# Fitting a nanobody to a Niabella NUDIX protein

A phenylalanine on a loop of the target, a NUDIX domain-containing protein from Niabella, meets both CDR2 and CDR3 of the starting nanobody. All structures and outcomes here are predicted by a model, and none comes from an experiment.

Target sequence: METGITSINLRVYGVLVNDKKQVLVSDERIYYNNLEVTKFPGGGLELGEGTIECVIRECKEEIGIDVEVIDHIYTTDFFQQSAYNPEHQIVSVYYLIKPLEPLRIHVNNGAAVYPKEVSEIFRFVDWNYFNEDVMTLPIDKVVARIMKEKYESL

Starting nanobody: DVQLVESGGGLVQPGGSLRLSCAYSGSIRSIALMDWYRQAPGKERELVAGIIVGSKTYADSTNYADSVKGRFTISRDSAKNTVYLQMNSLKPEDTAVYYCNADLALDLLPLDYWGQGTQVTVSS

A model of the two together, with the target as the first chain:
């Protein structure tokens, strides 16, 4: 049994794929330890909302657009501890989403360019360049593998 | 701390088979991913095959480099904390040191471990 866990947090993320089959990722410098990470957009579930409402809200807040949830991709079904807050465990939920509005976000299929301060830079990655090596964190790599497997034939 | 021990390498003739094993142990509760990489002389290390280890729902979700599809199979035995790479129809170009890599199921911190490697030599 896990000792020392006092909180369960849900994180809900969107894998946004547009009509050009480009995947949206976020190159971030995260606050607590200045790490450079490439993530999918998303955030914490709030009281009074479901997970679909959460991912739609987070996309509006972070990207400024409305999105449509297309499918559930993955929910972590094993223990995931927060490295920063060791008393927290995380359940991560990932949805396939598409934009309902145009996004004027550049394409970068190459190396990420991380911000110098705590912030984020969004970019599209063309499907043929999208794989687990684009993502930094292990759970995001799991999702990238699932995406390439599940949607390779679409 | 996670410890990875590879085994099963050796010398084999073209067309032959080998099974590599990667046993994992340690104090870390969850490993999200296990991968096999290889590095041939004068080449960069490359992904060969990967498997989602930390999920019961997606345990059979695997990926392969194009050069090994149809010939190599990755699998796991959760009771033994072991991941296998079954290598069939081996070719001289498969000659490399094969490494096991494990990514931990941690939020907001990329942390992984590598084994020491096991040599596979395909030669007539």
């Amino acid at each position: 049994m896990e000792t020392g866990i006092t909180s369960i947090n849900l994180r809900v993320y969107g894998v946004l794929v547009n009509d050009k089959k480009q995947v949206l990722v976020s190159d971030e410098r995260i606050y607590y330890n200045n790490l450079e990470v490439t993530k999918f957009p998303g955030g914490g579930l709030e009281l009074g909302e479901g997970t679909i409402e959460c991912v739609i809200r987070e996309c509006k807040e972070e990207i400024g657009i409305d999105v449509e949830v297309i499918d559930h991709i993955y929910t972590t079904d094993f223990f995931q501890q927060s490295a920063y807050n060791p008393e927290h465990q995380i359940v991560s939920v990932y949805y396939l989403i598409k934009p309902l509005e145009p996004l004027r976000i550049h394409v970068n299929n190459g190396a990420a360019v991380y911000p110098k301060e705590v912030s984020e830079i969004f970019r599209f990655v063309d499907w043929n360049y999208f794989n687990e090596d684009v993502m930094t964190l292990p759970i995001d790599k799991v999702v990238a593998r699932i995406m390439k497997e599940k949607y390779e034939s679409l | 701390d996670v410890q990875l021990v590879e085994s099963g390498g050796g010398l084999v003739q073209p067309g032959g088979s080998l099974r590599l094993s990667c046993a994992y142990s340690g104090s870390i509760r969850s490993i999200a991913l296990m991968d096999w990489y290889r590095q041939a002389p004068g080449k960069e290390r490359e992904l060969v095959a990967g498997i989602i280890v930390g999920s019961k729902t997606y345990a059979d979700s695997t990926n392969y480099a194009d050069s090994v599809k149809g010939r190599f199979t990755i699998s796991r035995d959760s009771a033994k904390n072991t991941v296998y790479l079954q290598m069939n129809s081996l070719k001289p170009e498969d000659t490399a040191v094969y490494y096991c890599n494990a990514d931990l199921a941690l939020d907001l911190l990329p942390l992984d471990y590598w084994g020491q490697g096991t040599q596979v030599t395909v030669s007539s």

That phenylalanine is Phe78, with numbering sequential along each chain rather than by an antibody scheme. Every edit is to the binder, and each variant is compared with the reference, the best design so far.

## Around the target's Phe78 and nearby helices

What does G54A do in CDR2, where glycine only grazes target Asp77 and Phe78? It is disfavored by the calculation. The added methyl rests on Phe78, so the contacts do not explain the setback.

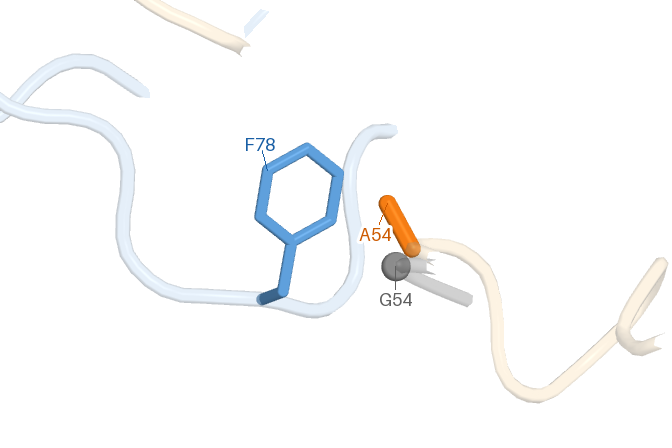
G54A beside target Phe78, with the old side chain gray, the new one orange and the target blue. Each close-up shows one of several predicted models, with close polar atoms joined by dashes; some don't hold up in repeat predictions, and the text doesn't count them.

How does L33F fare in CDR1, where leucine lies against target Lys141, Val142 and Arg145? The calculation strongly disfavors it and finds no reliable binding pose. The rigid ring may be too bulky for this helix face.

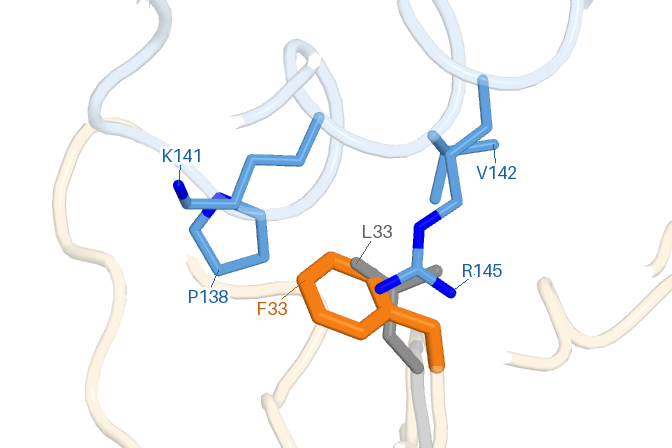
L33F laid onto the earlier pose, with target Pro138, Lys141, Val142 and Arg145.

What about S30R/G50S/G54A, where the old residues respectively brush target Phe79, Arg145, and Asp77 with Phe78? This variant is disfavored. Binder Arg30 hydrogen-bonds to target Gln81, and binder Ser50 to target Arg145, but Arg145 loses its salt bridge to binder Asp35. That may be a poor trade, though G54A was already unfavorable alone.

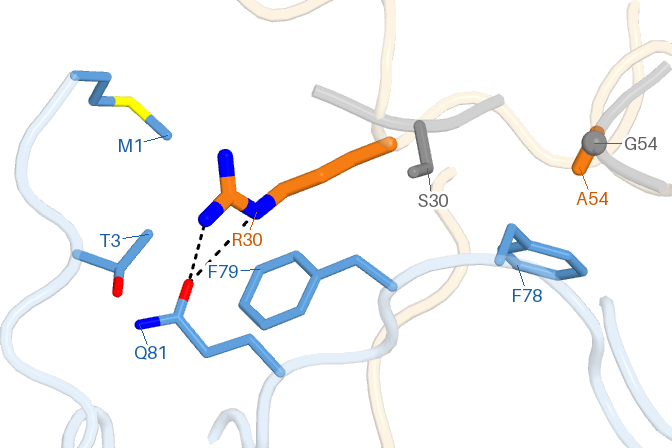
S30R and G54A near target Phe78, Phe79 and Gln81.

What follows from A32V/T57E/D103E, where alanine skims target Phe78 and the nearby helix, threonine hydrogen-bonds to target Asp77, and aspartate touches target Pro138? The combination is favored by the calculation and becomes the reference. Binder Val32 sits against Phe78, and the longer Glu103 reaches target Lys141 for a salt bridge. These gains plausibly outweigh placing binder Glu57 near the like charge of Asp77, but no edit can take sole credit.

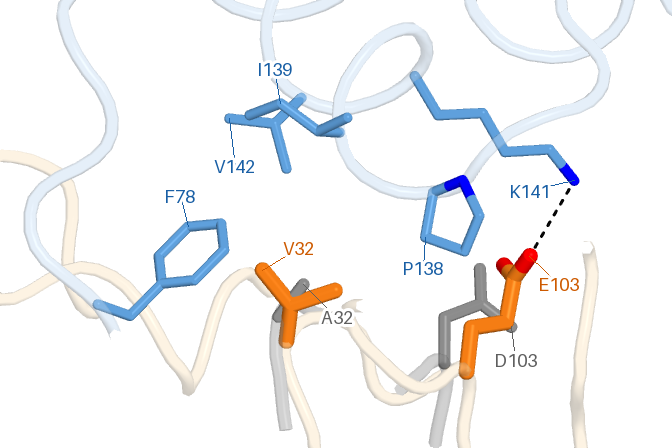
A32V and D103E with target Phe78, Pro138 and Lys141.

## CDR3 and the target's Lys39

How does S30R/A105W/L108D fare, given that serine has no steady partner, alanine touches target Phe78, and leucine meets target Tyr32 and Lys39? It is heavily disfavored, with no dependable pose. Tryptophan could crowd the space that alanine fills, but the edits are not separated.

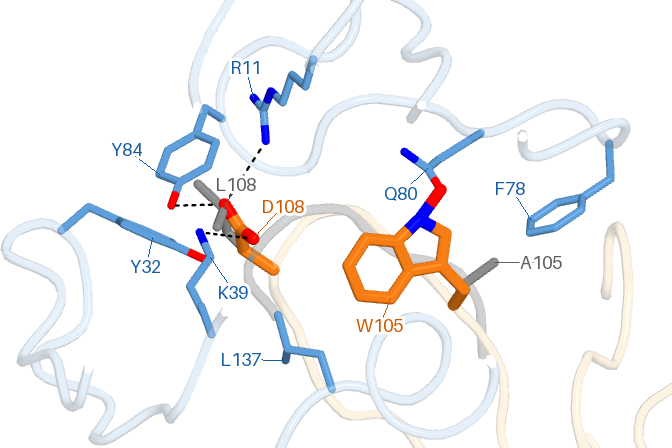
L108D and A105W near target Tyr32, Lys39 and Phe78.

And G54A/L108D/L109E, where glycine grazes target Phe78, the first leucine meets target Tyr32 and Lys39, and the second rests on target Ala83? The calculation favors this set, and all three edits carry forward. Binder Asp108 forms a salt bridge with Lys39, binder Glu109 lies against target Leu35, and binder Ala54 touches Phe78. The charge pair is a plausible contributor. Both G54A and L108D also appeared in disfavored variants, so a group's outcome is no verdict on each member.

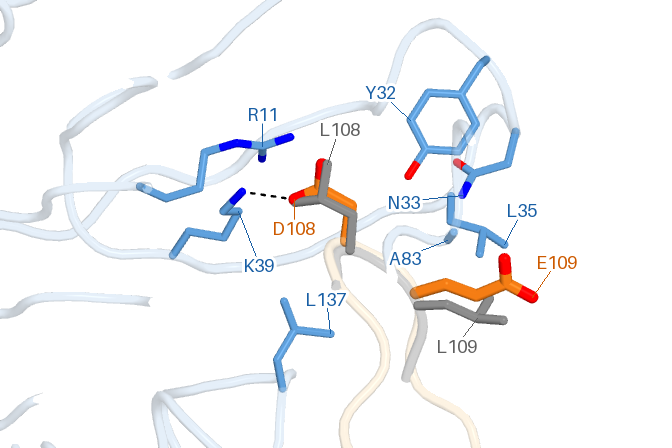
L108D and L109E with target Leu35, Lys39 and Ala83.

What happens with Y58R/L104D/D108S, where tyrosine lies on target Tyr74 and Ile146, leucine brushes target Pro138, and aspartate pairs with target Lys39? The variant is strongly disfavored. Binder Ser108 touches target Tyr32 but gives up the salt bridge, while binder Arg58 loses Ile146 and approaches the positive target Lys150. Both shifts in charge could hurt.

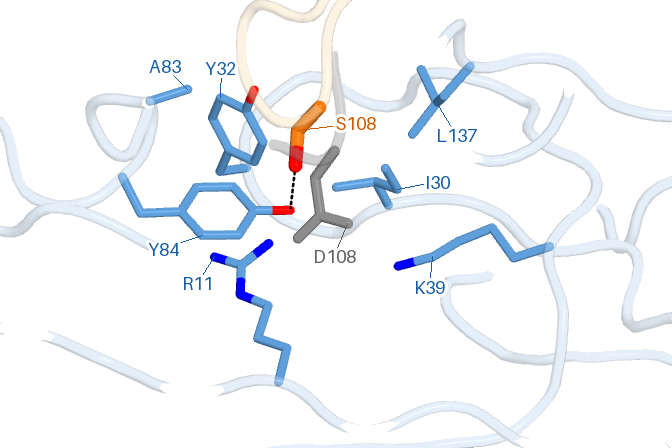
D108S among target Ile30, Tyr32 and Lys39.

## The hydrophobic surface around the target's Val142

What does I52L change in CDR2, where isoleucine contacts target Val142 and Arg145? The calculation disfavors the swap. Leucine keeps Val142 but loses Arg145, suggesting that where the side chain branches matters to the fit.

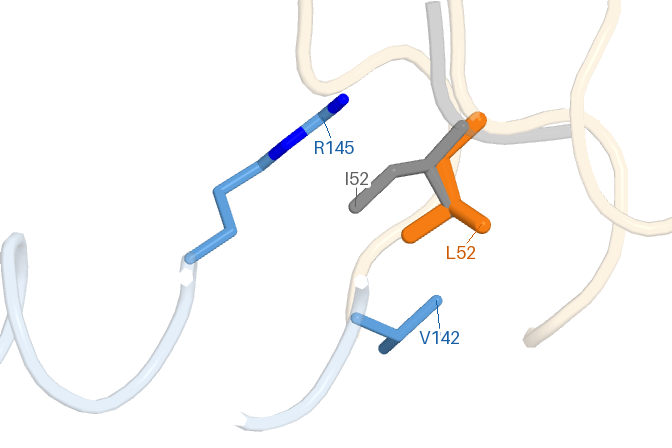
I52L beside target Val142 and Arg145.

What comes of V32N, where valine nestles against target Phe78 and Pro138? It is sharply disfavored, and the binder can no longer be placed with confidence. A polar amide probably finds too few hydrogen-bond partners between these nonpolar rings to repay the loss of surrounding water.

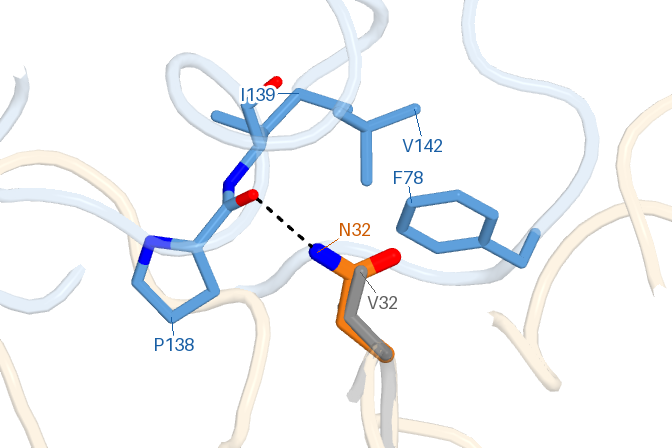
V32N with target Phe78, Pro138, Ile139 and Val142.

How does S55F fare, where serine touches and hydrogen-bonds to target Tyr74? Favored by the calculation, it becomes the new reference. The ring contacts target Tyr74, Phe78, Ile139, Val142 and Ile146, and the backbone of binder Lys56 now bonds to Tyr74. Covering this hydrophobic patch, which spans strand, loop and helix, likely repays the loss of serine's hydroxyl.

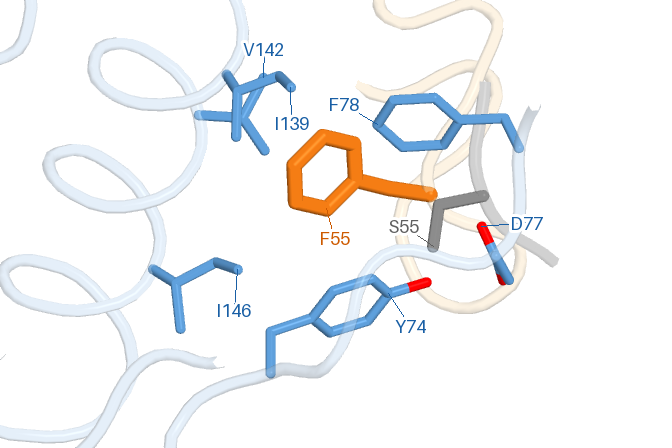
S55F among target Tyr74, Phe78, Ile139, Val142 and Ile146.

What about L33M/K56R/Y58V, where leucine meets target Pro138, Lys141 and Val142, lysine's backbone bonds to target Tyr74 and Asp77, and tyrosine spans target Tyr74 and Ile146? The calculation disfavors it by a wide margin. Binder Arg56 keeps the backbone bonds, but Met33 only brushes target Arg145, and binder Val58 loses Tyr74. The salt bridge from binder Glu103 to Lys141 also disappears. Thinner packing is a likely cause, though the blame cannot be divided.

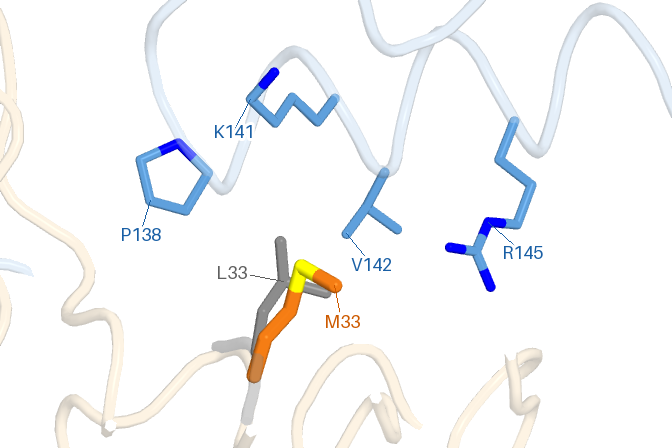
L33M with target Pro138, Lys141, Val142 and Arg145.

## The target's loops

What is the effect of P110S in CDR3, where proline leans on target Leu137? This edit is strongly disfavored. Serine makes only glancing contact with target Thr136, Leu137 and Pro138. Proline probably supplies both a nonpolar surface and a backbone restraint that shapes the loop.

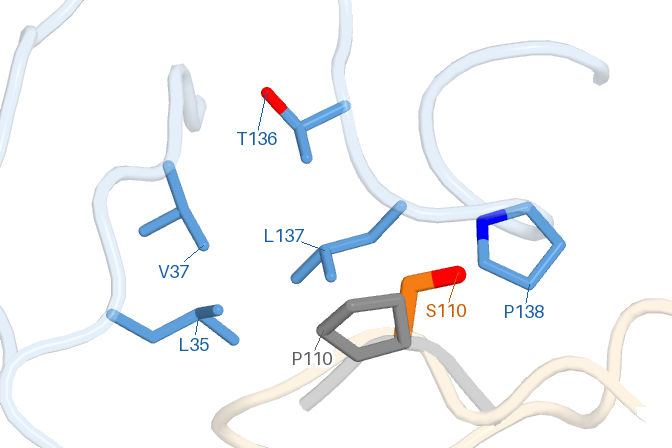
P110S near target Thr136, Leu137 and Pro138.

And E109F, where glutamate rests on target Leu35 and Ala83? The calculation is essentially indifferent, so the reference keeps glutamate. Phenylalanine touches the same residues, suggesting that this position does not depend on a negative charge.

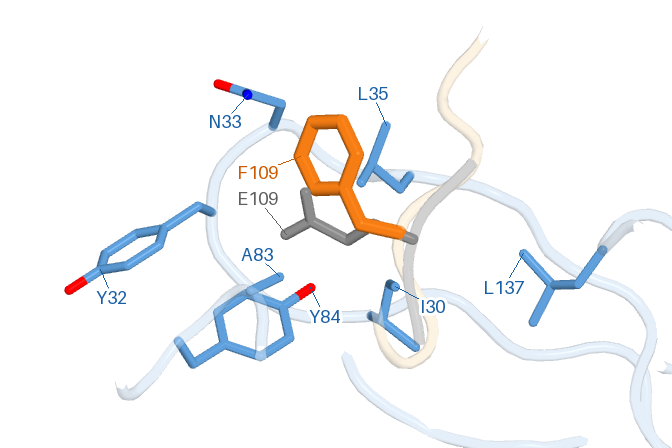
E109F near target Leu35 and Ala83.

What does R29W do in CDR1, where arginine lies along target Phe79? It is disfavored by the calculation. Tryptophan merely skims target Phe78 and Phe79, perhaps because its stiff rings cannot follow the path of arginine's flexible chain.

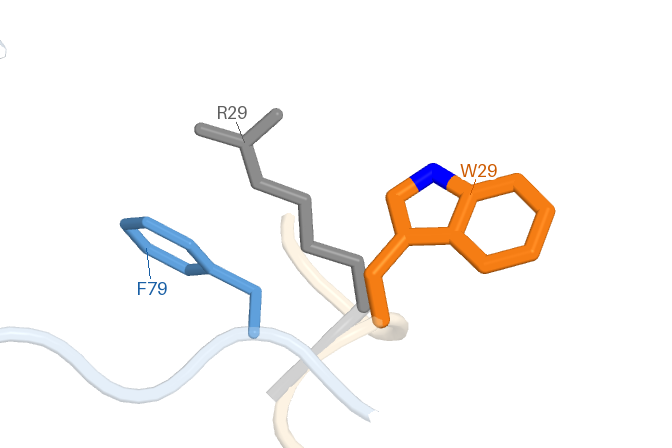
R29W beside target Phe79.

How does S30D/L33E/D107S fare, where serine bonds to the target Phe79 backbone, leucine covers target Pro138, Lys141 and Val142, and aspartate forms a salt bridge with target Arg11? The calculation heavily disfavors it and yields no trustworthy pose. Putting a charge on a largely nonpolar patch and removing Arg11's partner could each contribute.

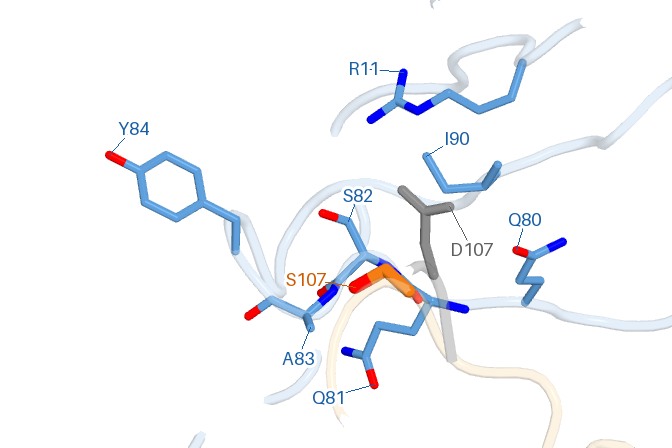
D107S laid onto the earlier pose, with target Arg11, Gln81 and Ile90.

## The whole interface

The best design overall is the reference established by S55F, carrying A32V/G54A/S55F/T57E/D103E/L108D/L109E. It is strongly favored over the start, and its interface is predicted with confidence.

Final nanobody: DVQLVESGGGLVQPGGSLRLSCAYSGSIRSIVLMDWYRQAPGKERELVAGIIVAFKEYADSTNYADSVKGRFTISRDSAKNTVYLQMNSLKPEDTAVYYCNAELALDDEPLDYWGQGTQVTVSS

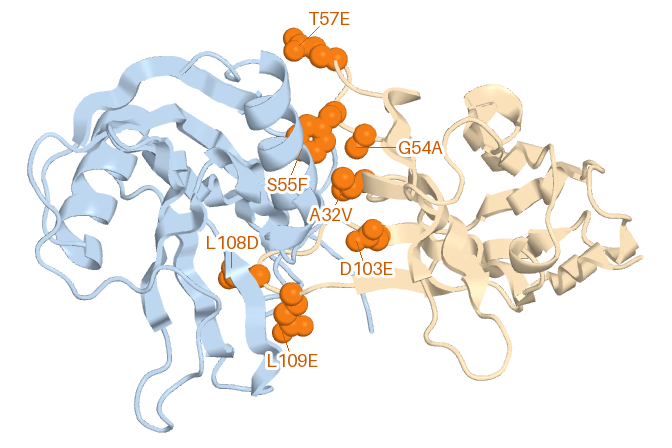
The final complex, with the target pale blue, the binder pale orange and side chains that differ from the start as orange spheres.

The predictions favor a binder that covers the target's hydrophobic surface around Tyr74, Phe78 and the helix from Pro138 to Ile146. On the binder, that means an aromatic ring at 55, a small nonpolar side chain at 32, leucine at 33 and isoleucine at 52. Binder Pro110 against target Leu137 and binder Arg29 along target Phe79 are also preferred, while position 109 accepts either glutamate or phenylalanine.

Around this core, the favored designs place acids at binder positions 103, 107 and 108, facing target Lys141, Arg11 and Lys39 respectively, and keep binder Tyr58 and a small Ala105. Support for these comes only from modelled contacts and combined edits. The predictions argue against polar replacements at binder positions 32 and 110, large rings at 29 and 33 and, more tentatively, a positive charge at 58 near target Lys150.